Student: How does a binder grip a patch made largely of loops, where greasy side chains sit among polar backbone groups and scattered charges? That is the problem posed by this thioredoxin-like protein from Haliotis.

The target sequence is: MRVLDTKAEFDQILAGSPGKLIVVDFYATWCGPCVKIAPILKSLSEKYFQVMFFKVDVDNNSETSKACCISCMPTFKFYKNGQEVDKLEGADEEALEDKIRSNMK

The starting minibinder, of 91 residues, is: GDEEEEEELEKMYRRLRLAARSYIFWKRRDPEIAREHRNDFLGLLEEYRGLITERVVRRFLRRFRRELGDEVAREVREMFREFLRRIRRRR

The predicted pose of the binder on its target:
Amino acid sequence: MRVLDTKAEFDQILAGSPGKLIVVDFYATWCGPCVKIAPILKSLSEKYFQVMFFKVDVDNNSETSKACCISCMPTFKFYKNGQEVDKLEGADEEALEDKIRSNMK
Amino acid sequence: GDEEEEEELEKMYRRLRLAARSYIFWKRRDPEIAREHRNDFLGLLEEYRGLITERVVRRFLRRFRRELGDEVAREVREMFREFLRRIRRRR
Repeated sequence: MRVLDTKAEFDQILAGSPGKLIVVDFYATWCGPCVKIAPILKSLSEKYFQVMFFKVDVDNNSETSKACCISCMPTFKFYKNGQEVDKLEGADEEALEDKIRSNMK
Repeated sequence: GDEEEEEELEKMYRRLRLAARSYIFWKRRDPEIAREHRNDFLGLLEEYRGLITERVVRRFLRRFRRELGDEVAREVREMFREFLRRIRRRR
């Protein structure tokens, strides 16, 4: 699962996949709940192969996390056509899959 | 130098702020998840223990209060107190 290292890279990804759902996991290596949900996110990325999944390390790409107003860990943001269409704050596995399913349609 | 230390203090504060906000967000929603975020905060204090002085704690608490309000500042103060108690027990 690709980690986006810069704001420019993040912006390019959002612009580059019209019609597809993009899910971005905002995480930190010191965040226990972020680490615990990572295997679940990986499984979801394999199950929903038509959905694009990316990660942003809030410490290594602080410009992106600030621009996205990340205030709770982890945060999952859902994008279509360059626009945020949904958000999930926290490591809620069931809600994560539910939001992927509802937004991919 | 002093510039490098200030960069580390800013990095430390930024990480602590995220952990504290996550803790407060979950505290009344899911105490188990909140406890994990509280542990993240304490773990960050351990990582940065060489920078923690009474002056740094007061500076950070003032900043937490200014940016996130009195309730968050009180919770952060308790986490600093818990950390300092742990440090004293090791000696």

Tutor: It has to cover the nonpolar surface while giving partners to polar groups that lose their water. All structures and outcomes here are predicted, not measured. The binder's first helix meets target W30, D59, S71 to M73, E89 and G90, while its second meets target W30 to P33, K36 and M73. Each variant is built on, and compared with, the best design so far, called the reference.

Student: What is the verdict on the binder mutations R21→K/E36→K?

Tutor: Unfavourable; predicted binding goes down. In the reference, binder R21 lies against target S71 and hydrogen-bonds to it, while binder E36 touches target P33 and forms a salt bridge with target K36. The variant has no reliable pose. Lysine facing lysine may repel, but either mutation could be responsible.

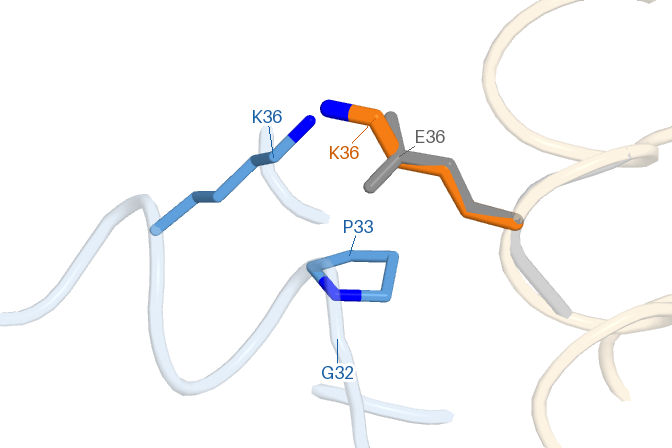
Binder E36→K overlaid on the reference pose near target G32, P33 and K36, with the old side chain gray, the new orange and target residues blue. Dashes in these pictures mark polar contacts in a single prediction; the description keeps to bonds found in a majority of the models.

Student: Is R21→A a poorer binder than the reference?

Tutor: Yes, it is predicted to be far poorer. Alanine probably cannot reach target S71 from this first-helix position as arginine does, although the variant's placement is too uncertain to show its contacts.

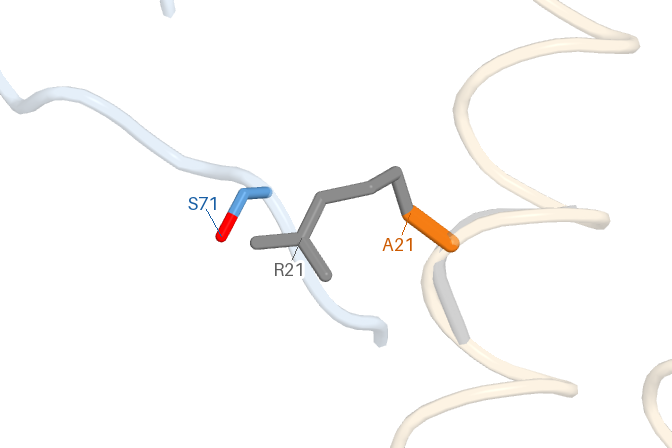
Binder R21→A overlaid on the reference pose beside target S71.

Student: Does L18→T/F25→Y weaken binding?

Tutor: Yes, in the model it does. On the first helix, L18 nestles against target W30, S71 and M73, and F25 rests on target C72 and E89. Both mutations add a hydroxyl, which can be costly to bury, but their effects are not separated and the new contacts are unresolved.

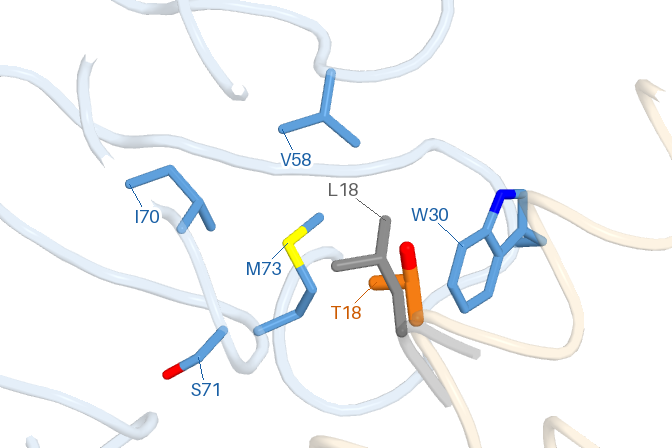
Binder L18→T among target W30, V58, I70, S71 and M73.

Student: With E5→R/R21→G, is binding increased, decreased or unchanged?

Tutor: Greatly decreased, by prediction. Binder E5, also on the first helix, has no lasting contact with the target, whereas R21 meets target S71. That makes the glycine the likelier cause, though no dependable pose emerges and this pair alone cannot settle it.

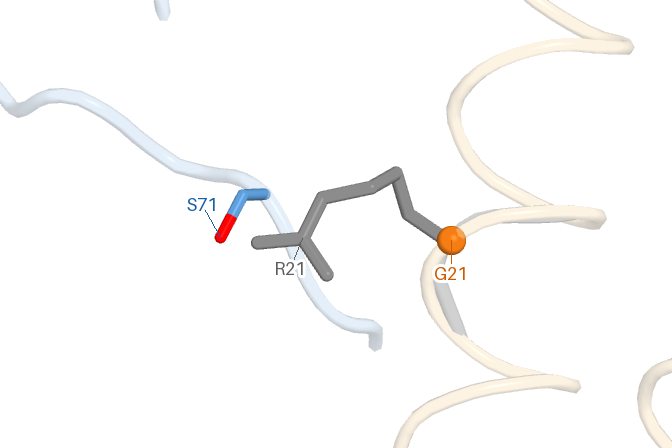
Binder R21→G superimposed on the reference pose near target S71.

Student: Is A19→G/D40→K an improvement?

Tutor: No, a large predicted regression. Binder A19 only grazes target W30. D40, on the second helix, sits against target W30 and C31 and hydrogen-bonds to the backbone of G32. The variant cannot be placed reliably. Lysine may fit that loop badly, and glycine may loosen the first helix.

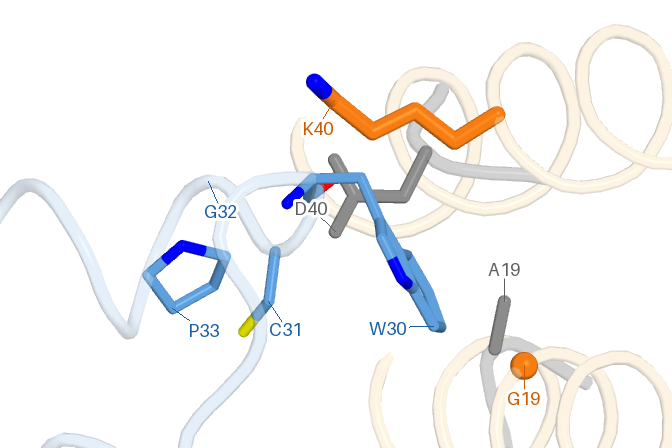
Binder A19→G/D40→K beside target W30, C31, G32 and P33.

Student: How would you judge R21→G alone?

Tutor: Very unfavourable; computed binding falls sharply, so this mutation does harm without E5→R. The side chain that meets target S71 is gone, and no clear pose remains. Since helix-friendly alanine also fares badly, lost reach seems a better explanation than glycine's flexibility alone.

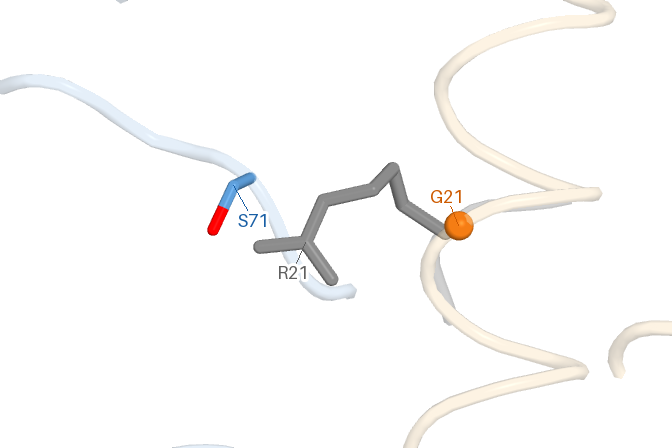
Binder R21→G laid onto the reference pose, with target S71.

Student: Is D40→S/I87→A a poorer binder than the reference?

Tutor: No, it is predicted to be a better one, and it becomes the reference with both mutations. Binder S40 keeps the hydrogen bond to the backbone of target G32 and adds one to that of W30. A small, neutral hydroxyl may suit this loop better than a carboxylate, which is harder to strip of water. Binder position 87, on the fourth helix, has no stable target contact before or after, but its contribution cannot be excluded.

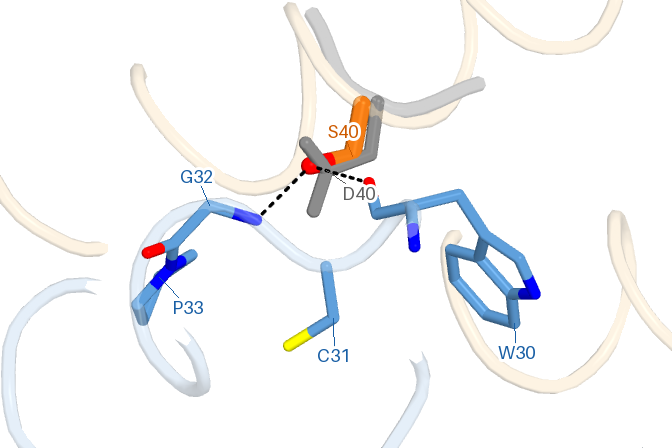
Binder D40→S beside target W30, C31, G32 and P33.

Student: Does L18→F/S40→G weaken binding?

Tutor: Yes, the expected loss is large, and the pose is uncertain. Glycine removes the hydroxyl of binder S40, the residue that bonds to the backbone of target W30 and G32. Phenylalanine may also crowd leucine's place by target W30 and M73. Either could matter.

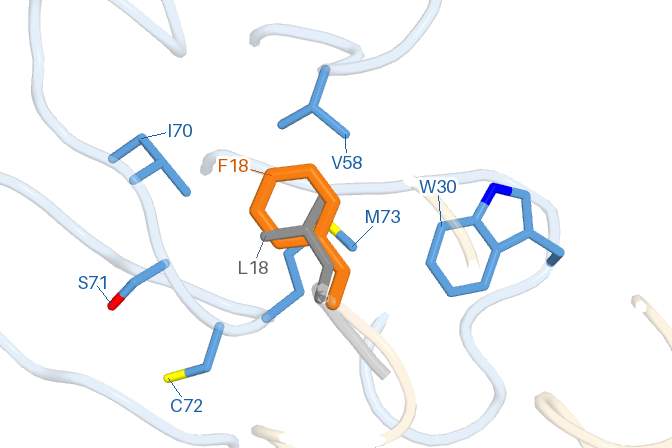
Binder L18→F among target W30, V58, I70, S71, C72 and M73.

Student: How would you classify the effect of I33→R on binding?

Tutor: Sharply decreased, in the model. Binder I33, on the second helix, only brushes target P33 and A91, so its contacts hardly explain so large a loss. Arginine's placement is unresolved; perhaps a long, charged chain is unwelcome beside these nonpolar residues.

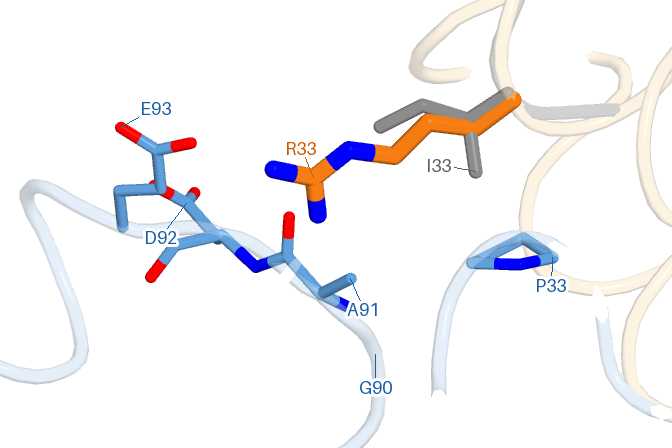
Binder I33→R overlaid on the reference pose near target P33 and G90 to E93.

Student: Does L44→V improve binding?

Tutor: No, it is a predicted regression. Both leucine and valine at this second-helix position touch target W30, so no lost partner explains it. The shorter valine may cover the ring less well, and its branching near the backbone suits helices less.

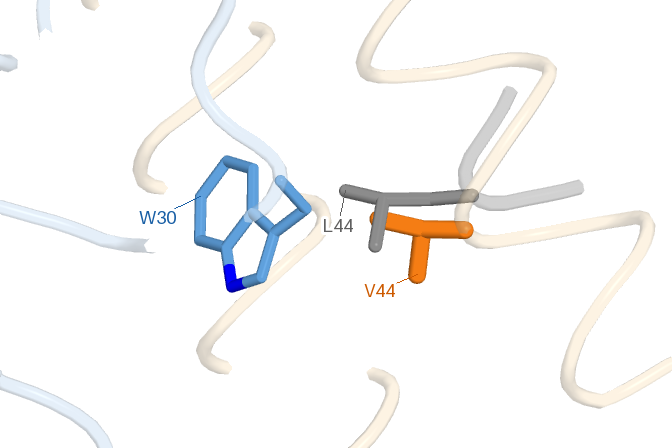
Binder L44→V next to target W30.

Student: What verdict does S22→F get?

Tutor: Strongly unfavourable; modelled binding drops steeply. Binder S22, on the first helix, hydrogen-bonds to the backbone of target M73. A phenyl ring cannot replace that bond and is probably too bulky for such a close approach, though there is no trustworthy pose to confirm a clash.

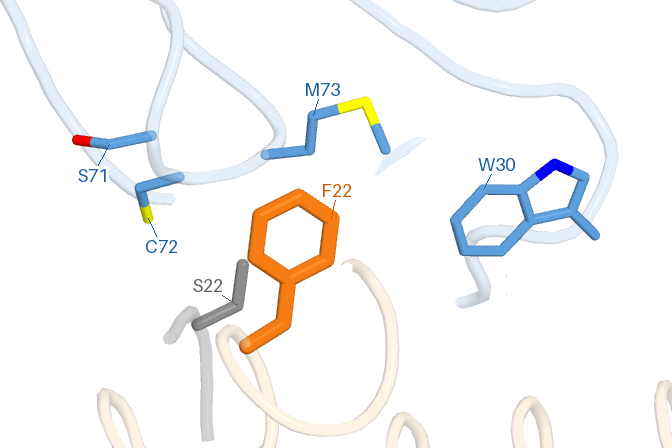
Binder S22→F near target W30, S71, C72 and M73.

Student: Does R15→Y make a poorer binder than the reference?

Tutor: Yes, a much poorer one by prediction. Binder R15, on the first helix, lies against target W30 and D59 and forms a salt bridge with the latter. Tyrosine's contacts are uncertain, but it lacks the positive charge, which plausibly accounts for the loss.

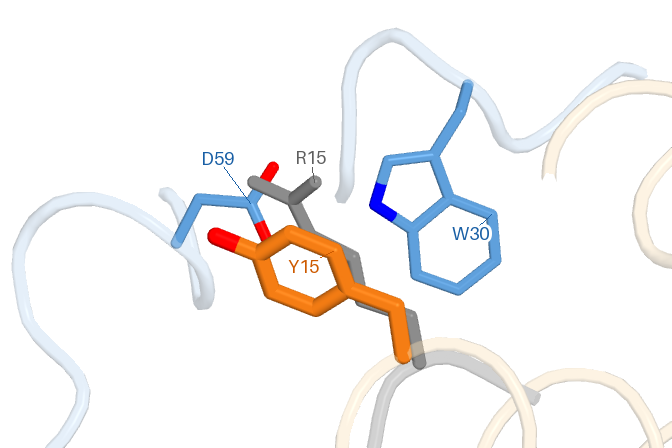
Binder R15→Y beside target W30 and D59.

Student: Does I33→F weaken binding?

Tutor: Yes, it is expected to. Isoleucine sits lightly against target P33 and A91, and the variant yields no convincing pose. Because phenylalanine is nonpolar and still loses, as arginine does, limited room may be part of the explanation for both.

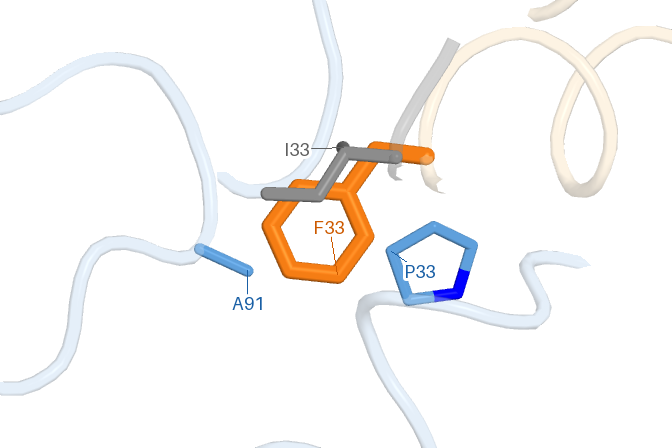
Binder I33→F beside target P33 and A91.

Student: Is binding increased, decreased or unchanged by L18→F/E36→D?

Tutor: Predicted binding is greatly decreased, with the new contacts unresolved. The ring may overfill leucine's space by target W30 and M73, and aspartate has less reach for the salt bridge to target K36. Both variants containing L18→F fare badly, but neither isolates it.

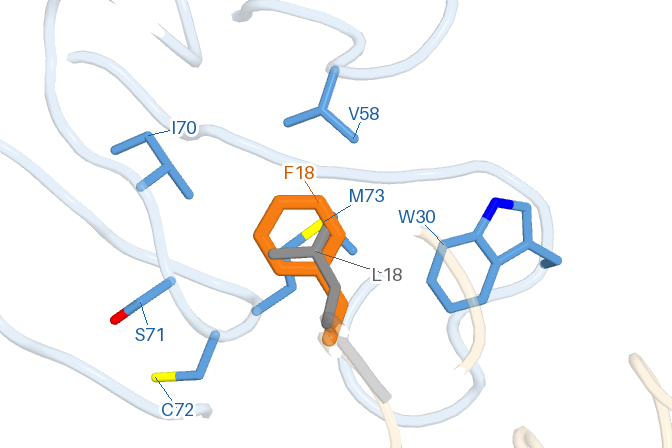
Binder L18→F with target W30, V58 and I70 to M73.

Student: Does F25→L represent an improvement?

Tutor: Yes, a large predicted improvement, and it joins the reference. Binder L25 keeps phenylalanine's contact with target E89 but gives up target C72. Elsewhere, binder W26 gains contact with target D92, binder R21 loses its hydrogen bond to target S71, and binder H37 stops resting against target M73. These exchanges do not obviously explain the gain; a smaller side chain may let the helix settle better. They also suggest that R21's hydrogen bond is dispensable.

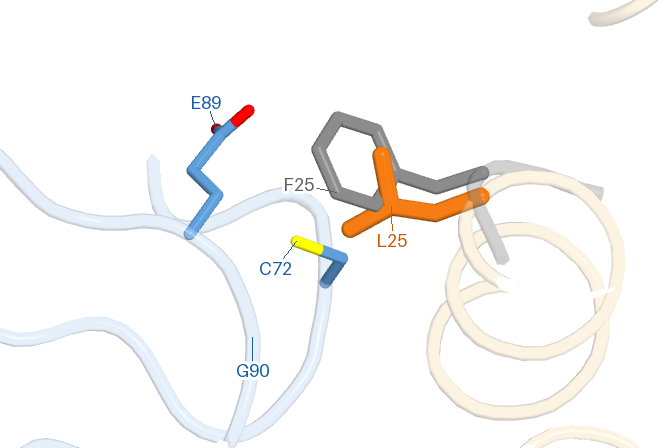
Binder F25→L near target C72, E89 and G90.

Student: What is your verdict on R21→K/L44→E?

Tutor: Very unfavourable; computed binding goes far down. Binder R21 now touches target S71 and C72, and lysine keeps only S71. Binder E44 still meets target W30, but puts a charge against its ring. Packing is also lost between binder R15 and target D59, and between binder A19 and target W30. Both mutations may contribute.

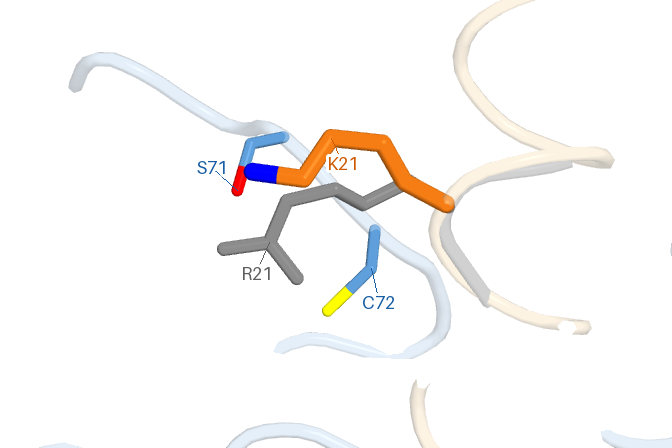
Binder R21→K beside target S71 and C72.

Student: Is L25→H/L44→V a poorer binder than the reference?

Tutor: Yes, far poorer in the model. Binder H25 touches target C72 instead of E89, V44 stays against target W30, and binder R21 regains its hydrogen bond to target S71. Histidine may partly restore the arrangement seen with phenylalanine, but L44→V is unfavourable alone in an earlier reference, so the loss cannot be assigned to histidine.

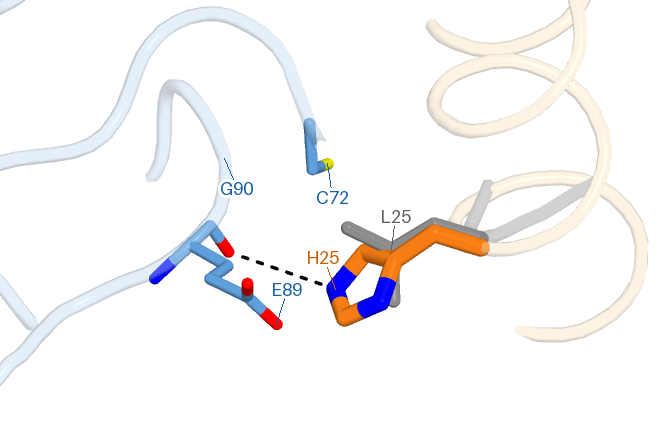
Binder L25→H near target C72, E89 and G90.

Student: Does W26→E weaken binding?

Tutor: No, it strengthens predicted binding and is carried forward. Binder W26, on the first helix, lies across target G90, A91 and D92, whereas glutamate hydrogen-bonds to the backbone of A91. Binder R29 also gains a hydrogen bond to the backbone of target E89. This stretch seems better served by polar partners than by a large ring.

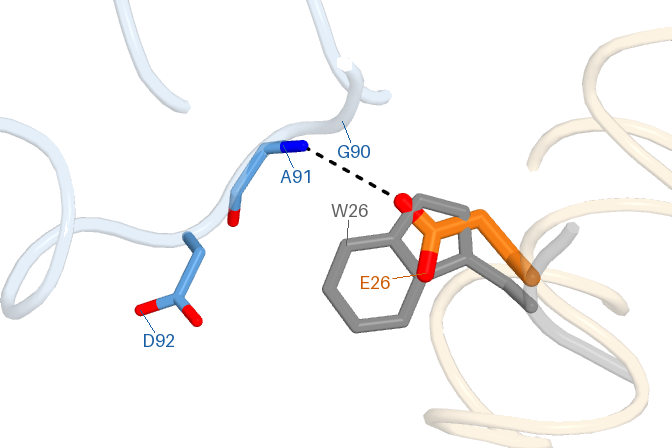
Binder W26→E beside target G90, A91 and D92.

Student: Which design comes out best overall?

Tutor: The one carrying F25→L/W26→E/D40→S/I87→A, which is predicted to bind far better than the start and has a confidently modelled interface.

Its sequence is: GDEEEEEELEKMYRRLRLAARSYILEKRRDPEIAREHRNSFLGLLEEYRGLITERVVRRFLRRFRRELGDEVAREVREMFREFLRRARRRR

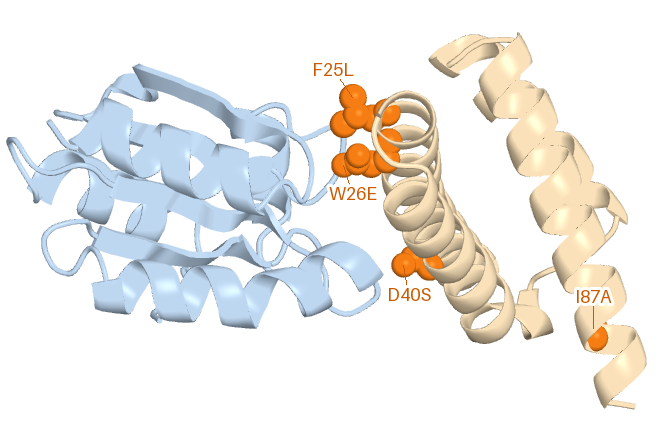
The final complex, with the target pale blue, the binder pale orange and side chains that differ from the start as orange spheres.

Student: So what does this target want from a binder?

Tutor: The predictions favour nonpolar cover for target W30, supplied by binder L18, A19 and L44, with L18 also reaching target I70 and M73. Around that, they favour hydrogen bonds to the target's backbone: from binder S22 and H37 to M73, S40 to W30 and G32, E26 to A91, and R29 to E89. The best design also keeps salt bridges from binder R15 to target D59 and binder E36 to target K36, a long arginine at 21 against target S71, and medium-sized aliphatic residues at 25 and 33.

Single mutations argue against cutting back R21, shortening L44, replacing R15 with tyrosine, and putting bulky side chains at 22, 25, 26 or 33. The warnings against changing L18 or E36, or placing lysine or glycine at 40, are less certain because they come only from paired mutations.